Fitting a minibinder to a tick histamine binding protein

An oily surface edged with charges asks two things of a binder. Its phenylalanines, leucines and tyrosines need to be covered, while the arginines, lysines and aspartates beside them need either a polar partner or continued access to water. That is the problem posed by this site on a putative secreted histamine binding protein from Ixodes ticks. All structures and binding effects described here are computed predictions, with no measurements behind them.

The target sequence: MKAFFSLVIAALYPSVKCTLSSSSCECPAPETFLLQDHNYSRFRDPWPFLRSPERLYLKYAPILQYLENIKCIFSEFIKNDTRYEYVERTLSWISLGEQPSRKTITVELKGTIKSKSEVTATATGFGSHDFNTVYSDPKCLILRISQTEKNVPKRSCLLWVKEKSLKNPLRHCRFLFDVFCNWKREDLKPEKDCDKGVEKKDERPTIADNQNSGNNRPPR

The starting binder, 67 residues long: MDFDFDDDTLKLFEKFINGDDDDDDELYDFFKNMFENFMDSDDSNSEYKQFFYKFIPYLQYKASKDD

The binder has three helices. Its Phe16, Tyr28, Phe31 and Phe55 gather around target Phe175, and its third helix runs past target Tyr40, Phe43 and Tyr135. Aspartates in its first loop pair with target Arg171 and Arg174. Each trial mutates the current lead, the best design up to that point, and is judged against it. Mutations always refer to the binder.

Trial 1 combines F35V in the second helix with A63R in the third, and the modelled interface deteriorates sharply. In the lead, binder Phe35 rests on target Val179 and binder Ala63 on target Asp137. The variant cannot be placed reliably, so its contacts are unknown. Valine may be too small to replace the ring, or arginine too bulky for the alanine's place, but the two effects cannot be separated. The starting design remains the lead.

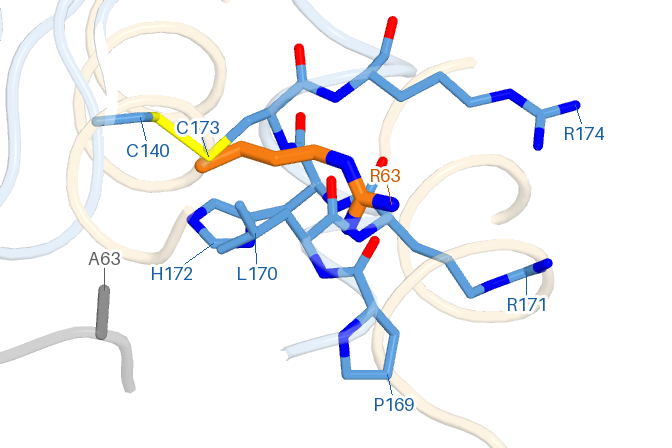
A63R laid onto the earlier pose, with the old side chain in gray, the new one in orange and target residues, including Arg171, His172 and Arg174, in blue. Each close-up shows one of several predicted models, with close polar atoms joined by dashes; the description keeps to bonds found in a majority of the models.

In trial 2, D42I has a neutral predicted effect. The position lies in the loop between the second and third helices, where neither aspartate nor isoleucine keeps a stable contact with the target. A greasy side chain presumably earns little with nothing to cover, and the mutation is dropped.

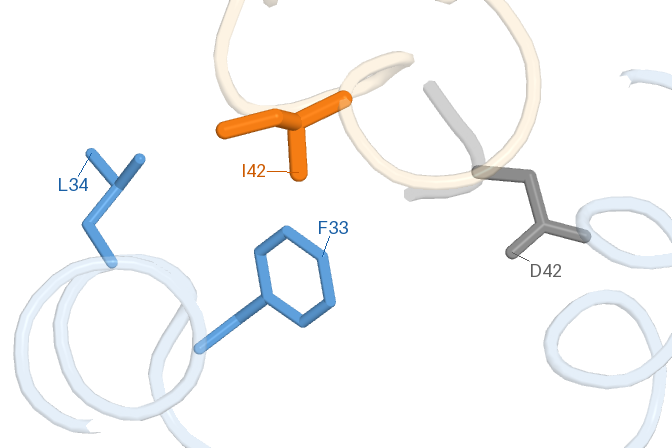
D42I near target Phe33 and Leu34, with the old binder laid onto the new pose.

Trial 3 makes F31R/P57I, and the predicted effect is negative. Binder Phe31, in the second helix, normally touches target Phe175, while binder Pro57, in the third, sits against target Tyr40 and Phe43. No trustworthy arrangement emerges for the variant. A charge within the aromatic cluster could be costly, as could a branched side chain at position 57, but neither can be blamed alone. Both are discarded.

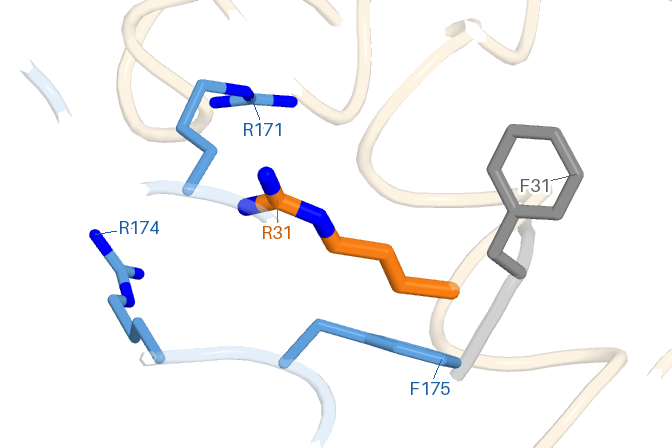
F31R laid onto the earlier pose, beside target Arg171, Arg174 and Phe175.

With M39I in trial 4, the modelled interface holds steady. Isoleucine meets target Pro30 from the second helix just as methionine does, and binder Phe35 picks up target Leu34. Either nonpolar side chain seems adequate here, so the lead keeps its methionine.

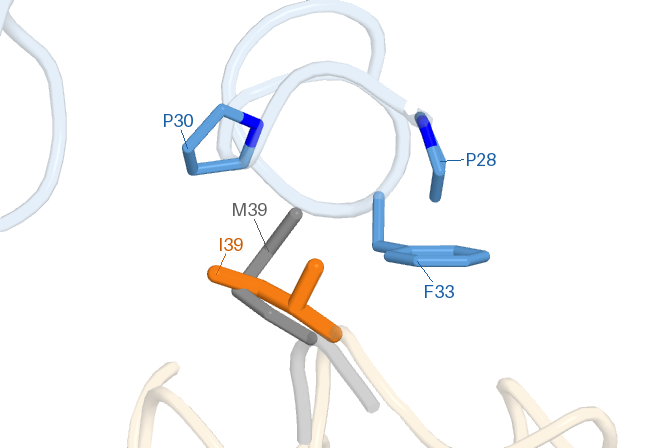
M39I with target Pro28, Pro30 and Phe33.

Trial 5 puts Q60H into the third helix, and the modelled interface improves. Glutamine lies against target Phe43 and Tyr135 and hydrogen bonds to the backbone of target Arg42 and Ser136. Histidine gives up the Arg42 bond, keeps the rest and also touches target Asp137. Its flat, polar ring plausibly suits a spot that offers both aromatic neighbors and a backbone partner. Elsewhere, binder Asp21 gains target Leu170, while binder Phe52 and Tyr53 lose target Phe175 and Leu34, respectively. This variant becomes the current lead.

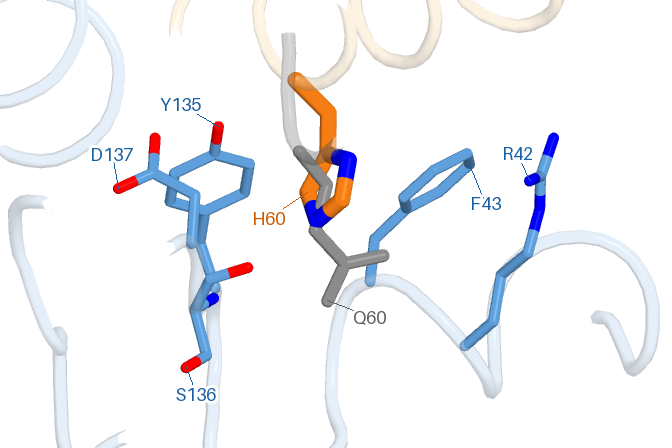
Q60H among target Arg42, Phe43, Tyr135, Ser136 and Asp137.

For K49V, in trial 6, the predicted effect is negligible. The third-helix lysine leans on target Phe33, whereas the shorter valine finds no lasting partner. The binder shifts, bringing its Phe30 to target Phe5 and its Tyr53 to target Leu34, which may offset the loss. The lysine stays.

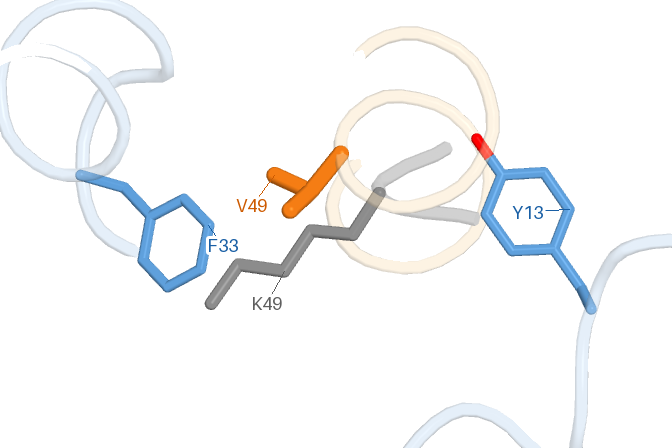
K49V near target Tyr13 and Phe33, with the old binder laid onto the new pose.

Trial 7 tests P57A, with a positive predicted effect. Proline touches target Tyr40 and Phe43, and alanine retains only Phe43. However, binder Tyr53 now hydrogen bonds to target Arg42, binder Lys49 reaches target Asp37, and binder Phe35 meets target Leu34. Proline lacks the backbone hydrogen that a regular helix uses, so alanine may let the third helix settle better. Isoleucine also removes the proline in trial 3, but its bulk or the accompanying F31R could mask any benefit. P57A joins Q60H in the current lead.

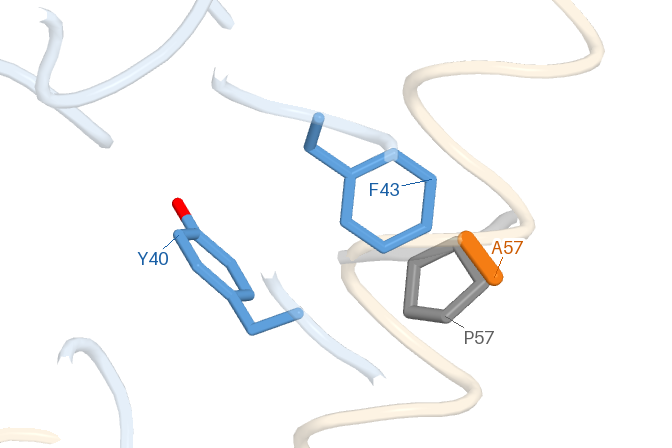
P57A beside target Tyr40 and Phe43.

D43G, in trial 8, leaves the modelled interface about as good as before. Aspartate and glycine at this loop position both merely graze target Phe33. A new contact between binder Met39 and target Glu31 brings no clear advantage, and the mutation is not kept.

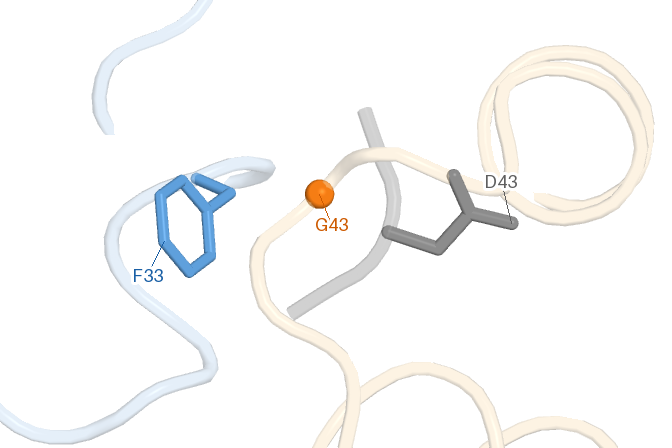
D43G with target Phe33.

Trial 9 introduces D40F at the end of the second helix, and the predicted effect is neutral. The aspartate only brushes target Pro28 and Pro30, while phenylalanine settles against target Cys27. Binder Asp6 and Asp8 also engage target Met1, and binder Phe51 finds target Phe4. The contacts do not explain why these additions yield no gain. The lead is unchanged.

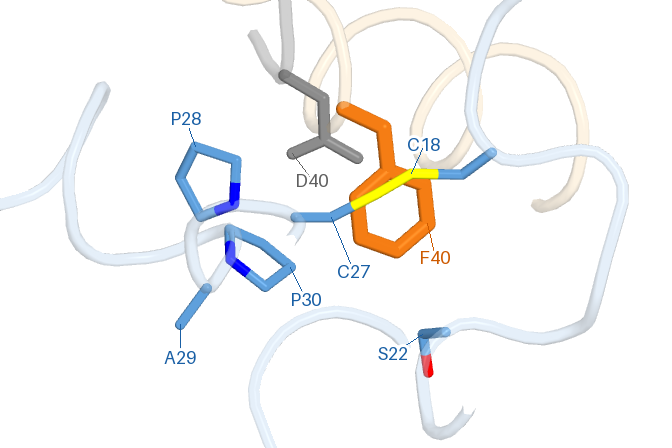
D40F with target residues including Cys27, Pro28 and Pro30.

In trial 10, H60T makes the modelled interface deteriorate severely. Threonine still touches target Phe43 and Tyr135 and adds target Leu176, but the hydrogen bond to the target's Ser136 backbone and the contact with its Asp137 are gone. The binder moves and trades other contacts, its Ile56 gaining target Phe175 as its Phe31 loses it. Glutamine and histidine both reach Ser136, which suggests that threonine is too short to anchor this part of the helix. Histidine is retained.

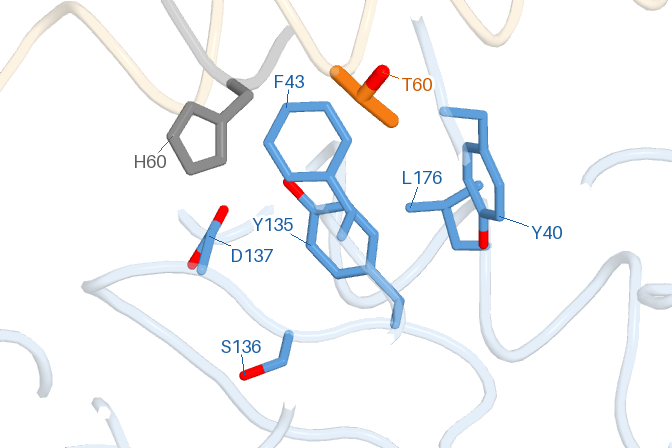
H60T among target Tyr40, Phe43, Tyr135, Ser136, Asp137 and Leu176.

Trial 11 changes the second helix with F30M/N37D, to no appreciable predicted effect. Neither phenylalanine nor methionine at position 30 holds a consistent contact in this comparison, and aspartate at 37 loses only the asparagine's faint touch on target Ser15. Neither mutation is carried forward.

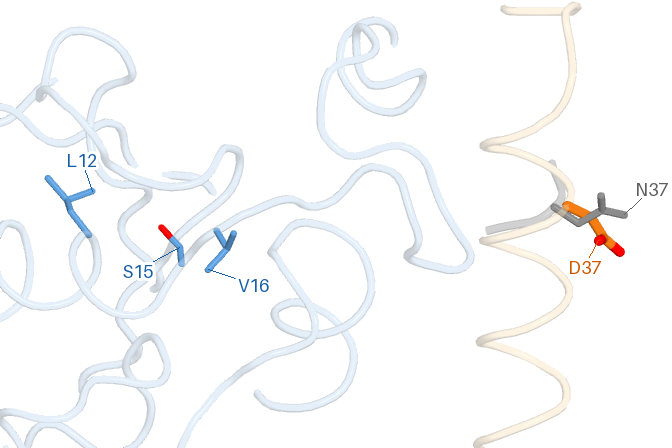
N37D near target Leu12, Ser15 and Val16.

Trial 12 pairs I17F with D42G, and the modelled interface improves. In the first helix, binder Ile17 scarcely reaches target Arg171, whereas phenylalanine lies against target His172. In the loop, glycine lightly touches target Phe33, where aspartate has no regular partner. Binder Asp6 and Asp8 also gain target Met1, and binder Thr9 gains target Phe4. Ring-to-ring packing is an attractive explanation, but a more flexible loop could contribute too, and neither mutation is tested alone. Both enter the current lead.

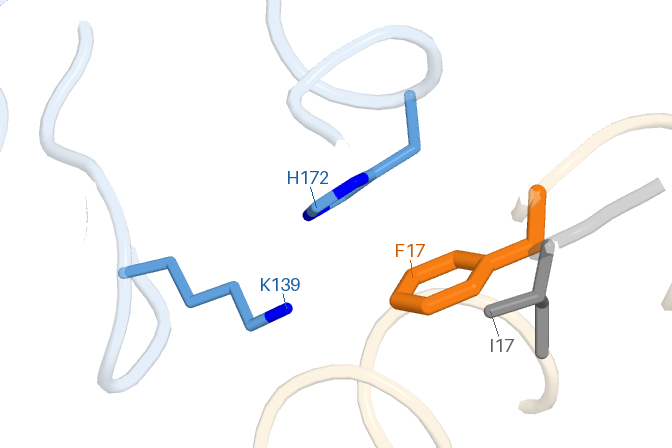
I17F with target Lys139 and His172.

The mutation in trial 13 is D23W, and its predicted effect is negative. Binder Asp23, in the acidic first loop, hydrogen bonds through its own backbone to target Arg171. Tryptophan makes no sustained contact, and the recent links to target Met1 and Phe4 disappear. Because the lost Arg171 bond comes from the backbone, the aspartate probably helps indirectly, by shaping the loop or adding negative charge near the arginine. It stays in the lead.

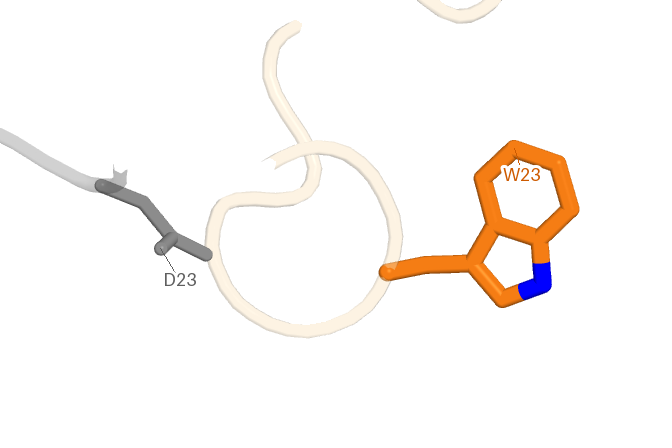
D23W, with the old binder laid onto the new pose and no target residue close enough to be drawn.

Trial 14 makes I56V in the third helix, and the modelled interface is no better or worse. Valine, one carbon smaller, keeps target Tyr40, Phe43 and Tyr135 but no longer reaches target Leu176. Among other changes, binder Phe35 loses target Leu34 and Val179, while binder Phe52 gains target Phe180. The packing appears able to rearrange at little cost. The lead keeps isoleucine.

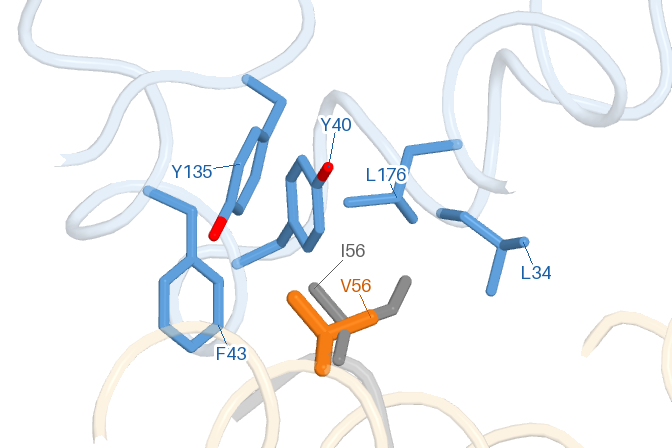
I56V among target Leu34, Tyr40, Phe43, Tyr135 and Leu176.

Trial 15 repeats D43G, now next to binder Gly42, and the predicted effect is again neutral. Either side of the swap only skims target Phe33. Binder Thr9 and Leu12 let go of target Phe4, and binder Met34 of target Val8, which suggests that these contacts carry little weight. The mutation is left out.

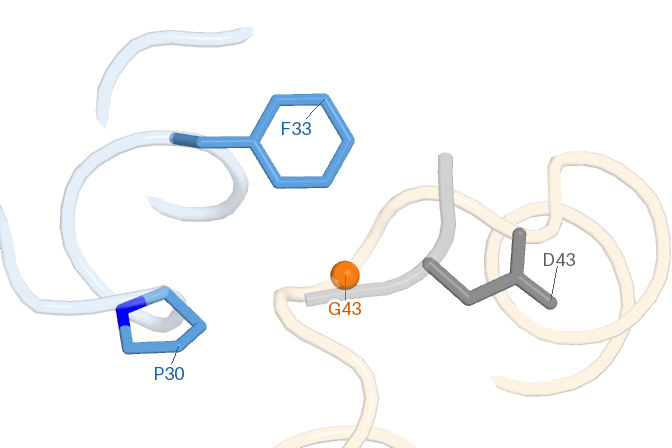
D43G near target Pro30 and Phe33, with the old binder laid onto the new pose.

The best design overall is the lead from trial 12, carrying I17F/D42G/P57A/Q60H. Its modelled interface improves greatly on the starting one and is predicted with confidence.

The final sequence: MDFDFDDDTLKLFEKFFNGDDDDDDELYDFFKNMFENFMDSGDSNSEYKQFFYKFIAYLHYKASKDD

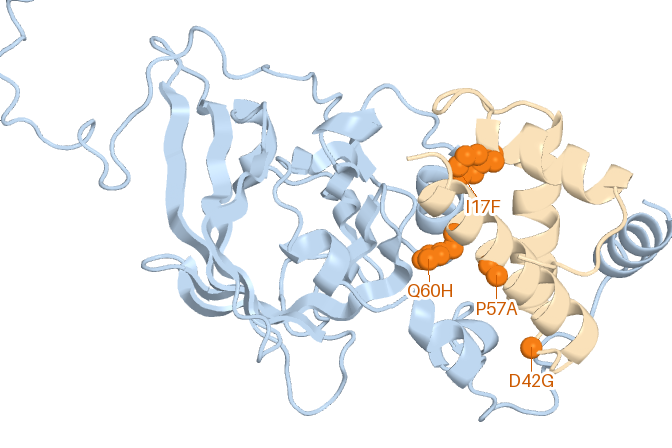
The whole final complex, with the target in pale blue, the binder in pale orange and the side chains of I17F/D42G/P57A/Q60H as orange spheres.

The predictions favor a binder that covers this target's oily center with aromatic side chains. Binder Phe16, Tyr28, Phe31, Phe35 and Phe55 surround target Phe175, and binder Phe17 extends the cover to target His172, although its benefit is seen only together with Gly42. Facing target Phe43, the third helix does best with a branched nonpolar residue at 56, either isoleucine or valine, a small helix-friendly alanine at 57, and a histidine at 60 that can both pack against rings and reach the backbone of target Ser136.

At the rim, the favored design matches charges: binder Asp24, Asp25 and Asp66 pair with target Arg174, Arg171 and Lys139, respectively, and binder Lys49 with target Asp37. The predictions argue against threonine at binder position 60, tryptophan at 23, and the pairs F35V/A63R and F31R/P57I, each of which removes a central phenylalanine and adds an arginine. They also show no reward for extra nonpolar bulk at peripheral positions 40 and 42.